# Nanobody mutations against a MutT/NUDIX family protein

Target, a MutT/NUDIX family protein: MTSKNRAALIIIDDSKILLVHRFKNGEEYYVFPGGGIEEGESVEDAATREAKEETGLDVTISKKIWENKNNDRIEYYFLVDKFSGELATEIGGPEQKTQSADNVYRLEWVVIDKIKDLKLLPEEIKLKLLKNYQSGSLV

Starting nanobody binder (both chains numbered sequentially): QVQLQESGGGLVQPGGSLRLSCAASGDISSIRVYGWYRQSPGKQRELVATIFESTVANHVYSVKGRFTISRENAKNAWYLQMNSLKPEDTGVYYCHAYFLGGSSSWGQGTQVTVSS

A model of the two together, with the target as the first chain:
């Protein structure tokens, strides 16, 4: 099976970034909110849709700031300019119906200075985030 | 080694309530997901509810709004509050702990019977 390309979001509020804290198959790690790009959907539309589905937030995209190639898929990272709404406390849709004890997650605002101590994937994007945040280039 | 023991099961009329408790002995620090499962007669064991990091609770659709899983942070116990019980909720209820690294522990089960 071929993997869908992914649209992911960089959502920053003050000194915190919104991440997904996951526990899957015995592993604990963090990822950026996002999901698969649907056939016929633009990457920007996918990012906006995934923000709403994954986080409950309505977002305005600033720009696509990074790409990451993962075998046969491309992962696009979008810096969010503004957001509104309330964070989802339970994630709905198809993922809610397939949840099990060995595949759970929660949304979490994480102080960016502390992400160096987290297993945040992909590592390349984690490093770019730290570098660009410290230099002030994410404004 | 973590060992789990359920309590609070019993016989109850339709519309009634029960509160199940799971007591854990041993070091719980590597548990990440706390759960309740049930097994009805002639069926496979099925998930009822989970709680991740004491804050994110998930309930299967058939019990949503009627059952509530809970855990206080750092306690060696978690609970299933069961309200508005129906005959189809009858079964053996198991607590479950899922650990960092992929291992699990199960309780021995407590019978819940909903019958008029």

All structures here are computer models, and the effects on binding are predicted from their interfaces rather than measured.

## A57G + N58L

The A57G + N58L mutant ranks far worse than the starting design, which remains the incumbent. In the binder's CDR2, A57 has no stable target contact, while N58 rests against target loop residue Q99. Glycine may loosen CDR2 and leucine removes a polar amide, but the mutant yields no reliable pose in which to check either idea.

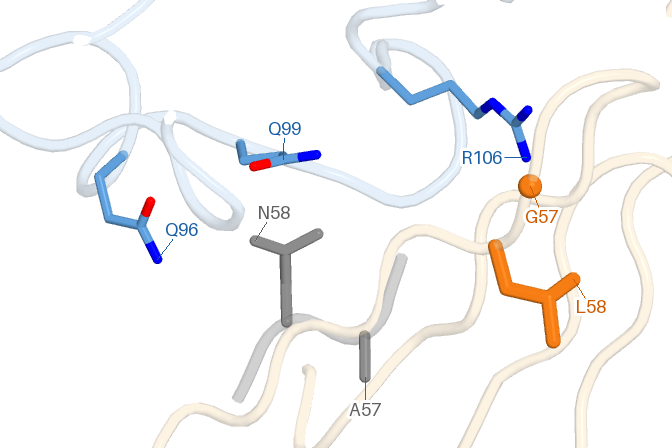
Binder mutations A57G + N58L are laid onto the earlier pose near target Q96, Q99 and R106, with old side chains gray, new ones orange and target residues blue. Throughout, dashed lines are the polar contacts of just the one model drawn; the text counts only contacts that most of the models share.

## F52Y + G101K

Predicted affinity falls sharply with F52Y + G101K, and the incumbent stays. Binder F52, in CDR2, lies against target strand residues H21, F23, V104, Y105 and R106. In CDR3, G101 makes a backbone hydrogen bond with target G26. An added hydroxyl or a long, charged side chain could disturb these contacts, although the mutant cannot be placed with confidence.

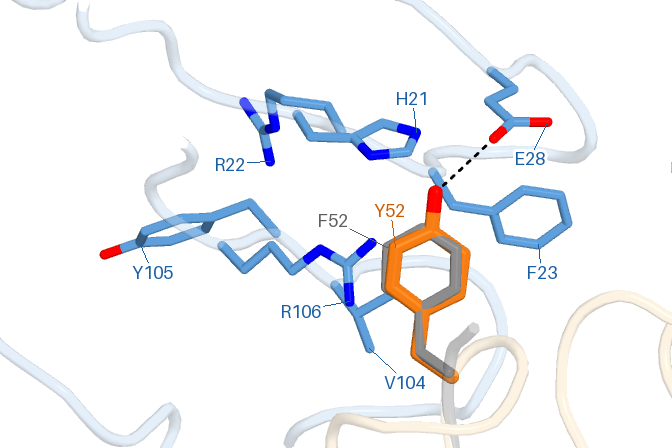
Binder F52Y is shown with target H21, F23, V104, Y105 and R106.

## N58F + L100M

N58F + L100M comes out behind in the prediction and is dropped. It replaces the binder amide beside target Q99 with an aromatic ring, and alters a CDR3 leucine that only grazes target F23, G26 and E28. No dependable pose emerges, so contacts cannot explain the decline.

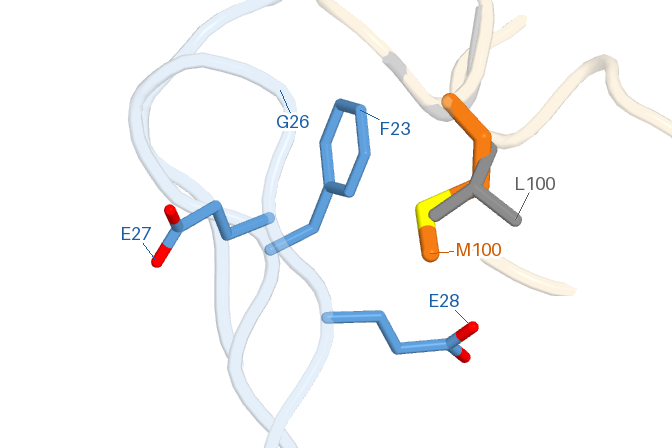
Binder L100M is shown with target F23, G26, E27 and E28.

## F52W + Y98F

With F52W + Y98F, predicted affinity rises, and this mutant becomes the incumbent. Binder W52 keeps target H21, F23, Y105 and R106 but leaves V104. In CDR3, Y98 touched target F23, A101 and D102, whereas F98 lies against F23 and V104. A broader ring at 52 and a less polar one at 98 plausibly suit this partly hydrophobic surface, though their effects are not separated.

The pose also shifts. Binder framework residue Y37 gains contacts with target S100 and A101, while binder V33 leaves V104 and T50 leaves A101. Binder N58 now meets target I91, and G101 hydrogen-bonds to target E28.

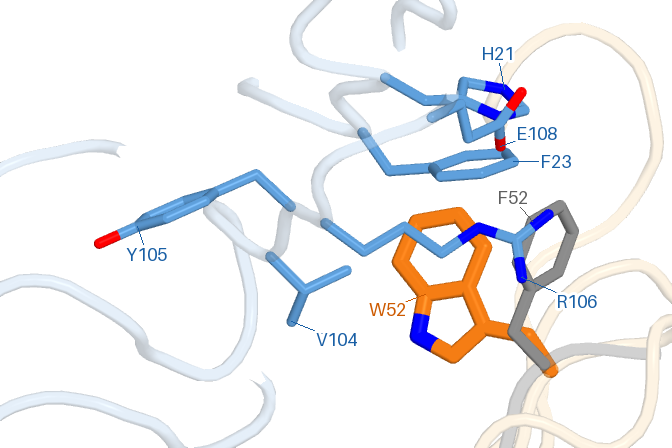
Binder F52W is shown with the old binder laid onto the new pose, beside target H21, F23, V104, Y105 and R106.

## N58Q + S103P

The incumbent holds against N58Q + S103P, which ranks worse. The longer binder Q58 retains target I91, reaches R106 and hydrogen-bonds to the Y105 backbone. In CDR3, however, P103 gives up the serine's light touch on target G26, and binder G101 loses its hydrogen bonds to target E28. Proline may restrict the backbone shape those bonds need, outweighing the added CDR2 contacts.

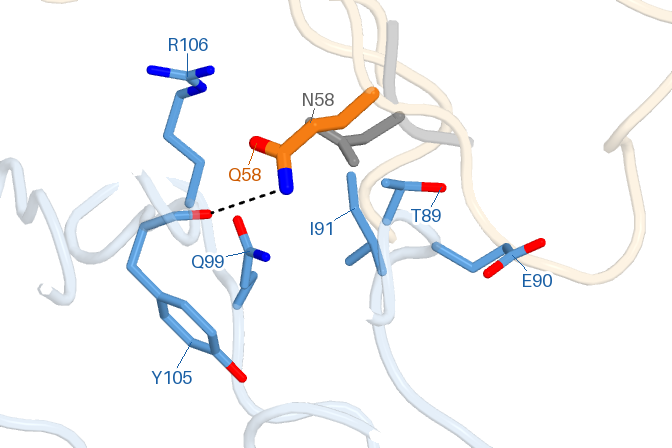
Binder N58Q is shown with target I91, Q99, Y105 and R106.

## R32H + W52S

R32H + W52S falls far behind in the prediction and is discarded. In the binder's CDR1, R32 lies against target F23 and forms a salt bridge with E28, for which the shorter, mostly neutral histidine is poorly suited. Serine cannot cover the target strands as W52 does. Either loss could matter, but the mutant has no trustworthy pose.

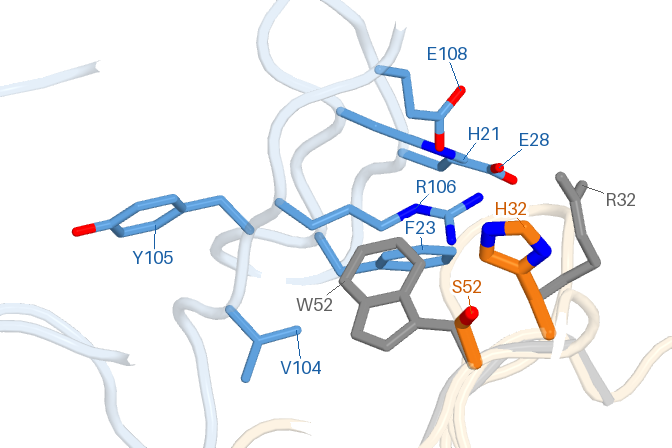
Binder R32H + W52S is laid onto the earlier pose near target H21, F23, E28, Y105 and R106.

## R32L + F98I

Predicted affinity drops steeply for R32L + F98I, leaving the incumbent in place. Binder L32 still meets target F23 but cannot form the E28 salt bridge. Binder I98 keeps target F23 and V104, though a branched side chain probably fits them differently from a flat ring. The backbone pairing of binder G101 with target E28 also disappears, as does the hydrogen bond from binder Y37 to target S100.

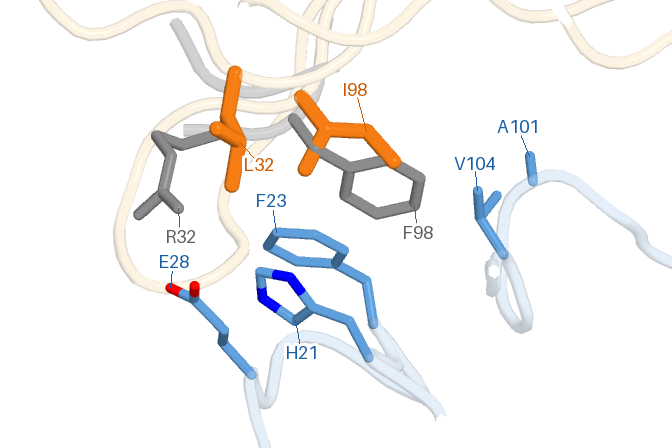
Binder R32L + F98I is shown with target F23, E28, A101 and V104.

## R32K + F98G

R32K + F98G ranks far worse and is not kept. Binder K32 preserves both the target F23 contact and the E28 salt bridge, whereas G98 loses target V104 and scarcely reaches F23. Binder G101 and Y37 again lose hydrogen bonds. Since retaining the charge is not enough, the missing ring at 98 is the likelier cause, although neither mutation is tested alone.

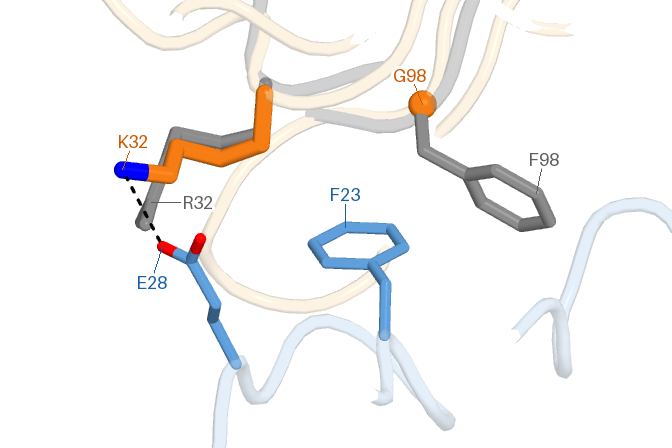
Binder R32K + F98G is shown with the old binder laid onto the new pose, beside target F23 and E28.

## T55G + N58Q

The T55G + N58Q mutant comes out ahead in the prediction and becomes the incumbent. Binder position 55, in CDR2, has no stable target contact before or after, and Q58 rests on target I91 as N58 did. Binder Y37 loses its hydrogen bond to the target S100 backbone. These contacts do not explain the gain, though glycine might ease the CDR2 turn. Q58's different result here suggests that its earlier partner, S103P, was the liability.

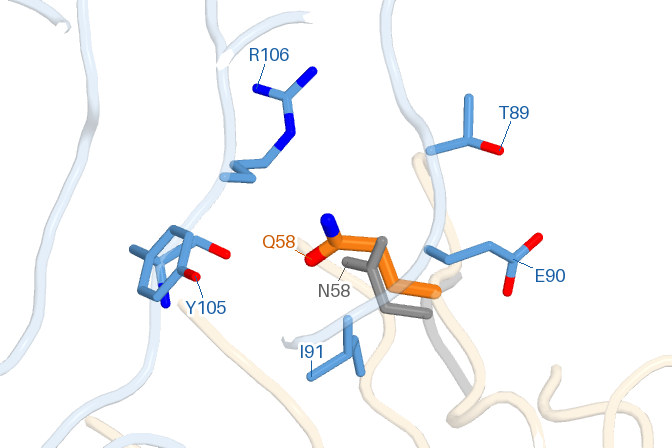
Binder N58Q is shown with target T89, E90, I91, Y105 and R106.

## F99L + L100R

F99L + L100R leaves predicted affinity about the same, so the incumbent stays. Before and after, these binder CDR3 positions merely brush the target, 99 at F23 and E28 and 100 at E28. The arginine forms no salt bridge with that glutamate, suggesting that a nearby opposite charge adds little without suitable geometry.

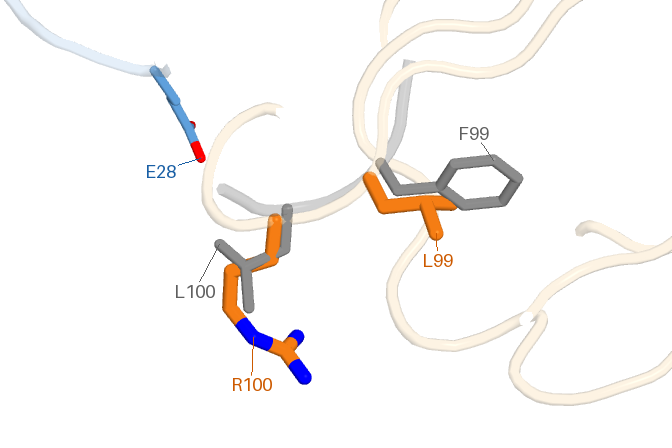
Binder F99L + L100R is shown with target E28.

## V56L + S103P

V56L + S103P ranks worse than the incumbent and is set aside. In CDR2, binder L56 lies against target R106 just as valine did. Binder R32's salt bridge to target E28, which comes and goes between models, is present. Yet P103 again loses target G26, and binder G101 again loses its bonds to E28. That repetition points toward the proline, without clearing L56.

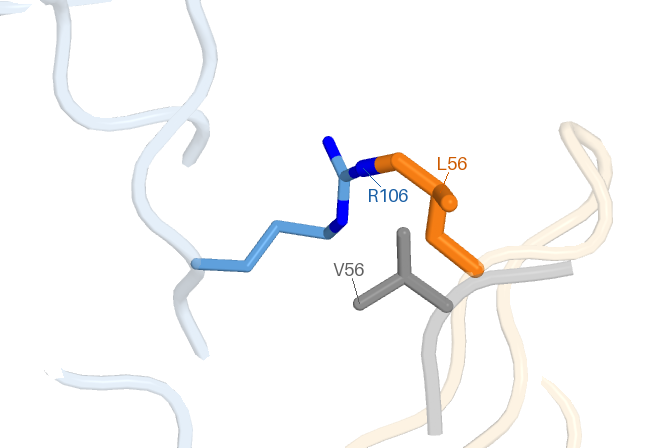
Binder V56L is shown with target R106.

## Q58N + F98Y

Predicted affinity falls with Q58N + F98Y, which restores two starting residues, and the incumbent is retained. Binder N58 still touches target I91. Binder Y98 keeps target F23 and V104 and adds a hydrogen bond to the A101 backbone. The contacts give no clear reason for the decline. The new bond may not repay the cost of stripping water from the hydroxyl, or the shorter amide may fit less well.

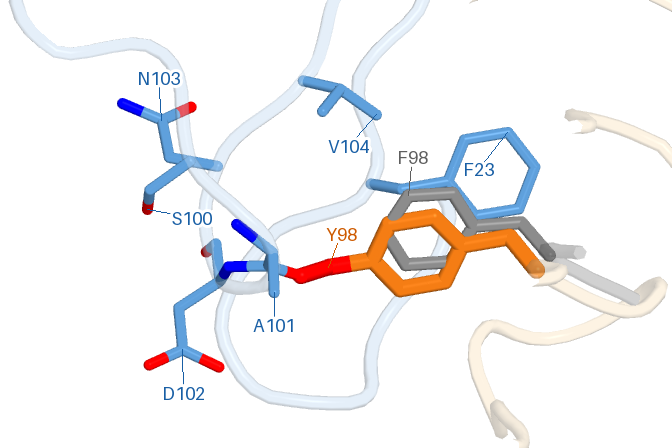
Binder F98Y is shown with target F23, A101, D102 and V104.

## F99Y + L100W

The prediction puts F99Y + L100W roughly level with the incumbent, which is kept. Despite their added bulk, binder Y99 only skims target F23 and E28, and W100 only skims E28, like their predecessors. The salt bridge between binder R32 and target E28 appears without evident benefit. Positions 99 and 100 seem to lie at the edge of the interface.

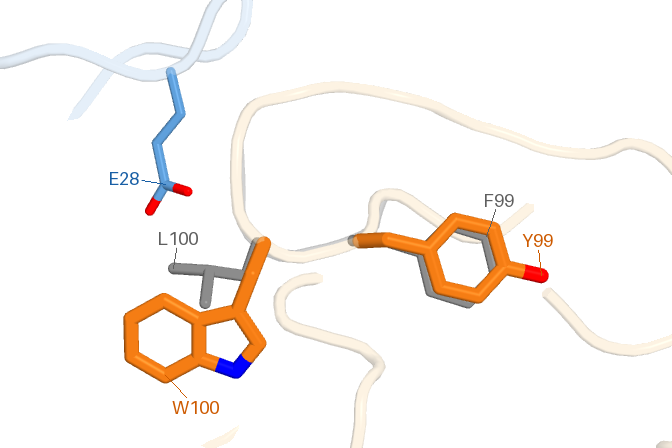
Binder F99Y + L100W is shown with target E28.

## A57K + G101M

A57K + G101M ranks about the same and is not carried forward. Binder K57 loses the alanine's faint contact with target T89, while binder Y61 gains a backbone hydrogen bond with target I91. Binder M101 keeps glycine's hydrogen bonds to target E28. These use the binder's main chain, which probably explains why a side chain can be accommodated here.

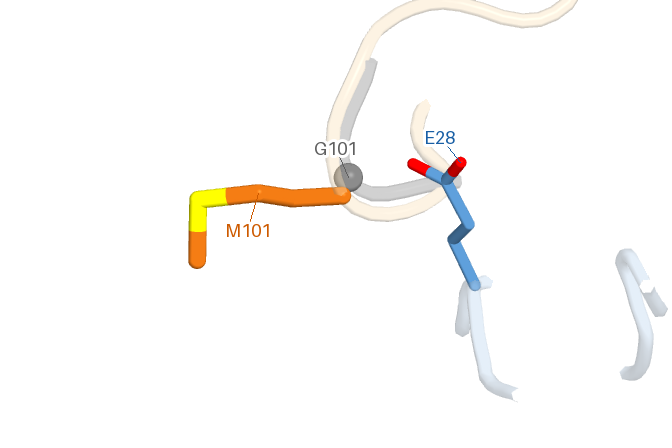
Binder G101M is shown with target E28.

## G102S + S103R

With G102S + S103R, predicted affinity falls a long way, and the incumbent stands. Binder G102 lightly touches target F23, G26, E27 and E28, whereas S102 settles against G26 and hydrogen-bonds to its backbone. Binder R103 has no stable contact, and G101 loses its bonds to target E28. As with proline at 103, this stretch of CDR3 appears to be reshaped at a cost that new contacts do not offset.

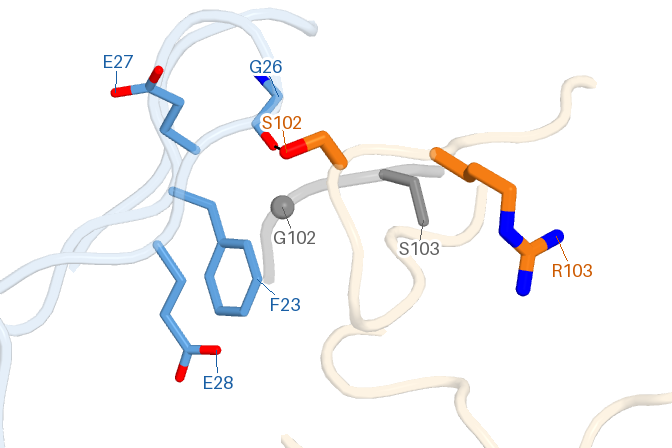
Binder G102S + S103R is shown with target F23, G26, E27 and E28.

## V33W + G101R

V33W + G101R comes out far behind in the prediction and is rejected. Binder V33, in CDR1, sits against target F23, where tryptophan may be too large. Arginine could disturb the bonds from binder position 101 to target E28, although methionine did not. With no convincing pose, the cause remains uncertain.

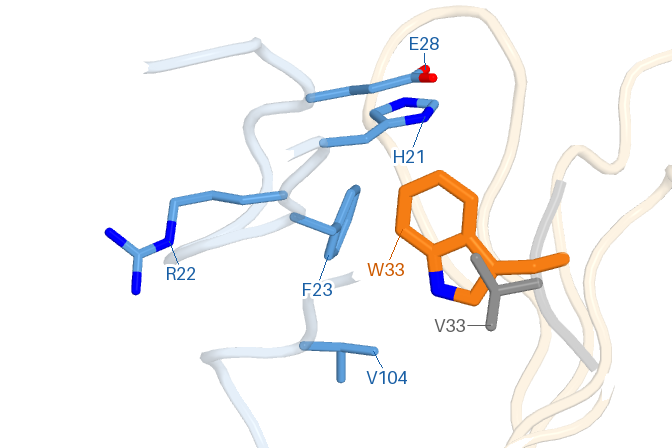
Binder V33W is shown with target H21, F23, E28 and V104.

## Final design and interface preferences

The best design carries F52W + T55G + Q58 in place of N58 + Y98F and ranks far better than the start, with moderate confidence in its predicted interface.

Final binder: QVQLQESGGGLVQPGGSLRLSCAASGDISSIRVYGWYRQSPGKQRELVATIWESGVAQHVYSVKGRFTISRENAKNAWYLQMNSLKPEDTGVYYCHAFFLGGSSSWGQGTQVTVSS

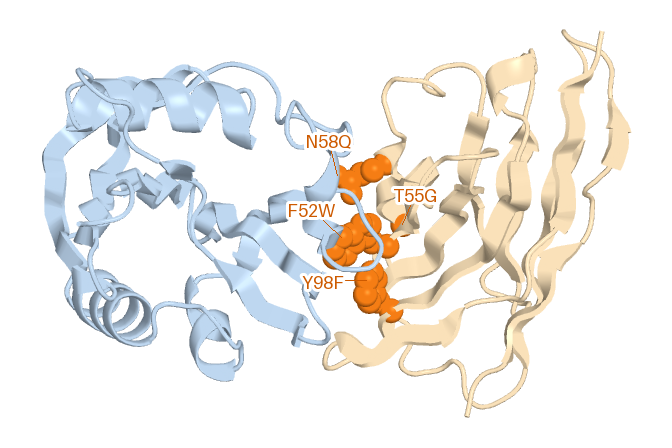
The final complex is shown with the target pale blue, the binder pale orange and side chains that differ from the start as orange spheres.

The predictions favor aromatic coverage of the target's strands: tryptophan at binder position 52 against H21, F23, Y105 and R106, and phenylalanine at 98 against F23 and V104. The long R32 and compact V33 complete the binder's packing around target F23, while V56 meets target R106. Binder Q58, favored together with G55, joins L47, V60 and the H59 backbone at target loop residue I91. In the framework, binder K64 forms a salt bridge with target E90, and Y37 and W106 meet target A101.

The models also favor a CDR3 shape that keeps the backbone of binder residue 101 bonded to target E28, with G102 and S103 retained. Binder positions 99 and 100 tolerate varied side chains without predicted gain. Because mutations come in pairs, the cautions are inferences: avoid removing the rings at 52 and 98, adding bulk at 33, placing proline or arginine at 103, or trading the E28 backbone pairing for extra contacts elsewhere.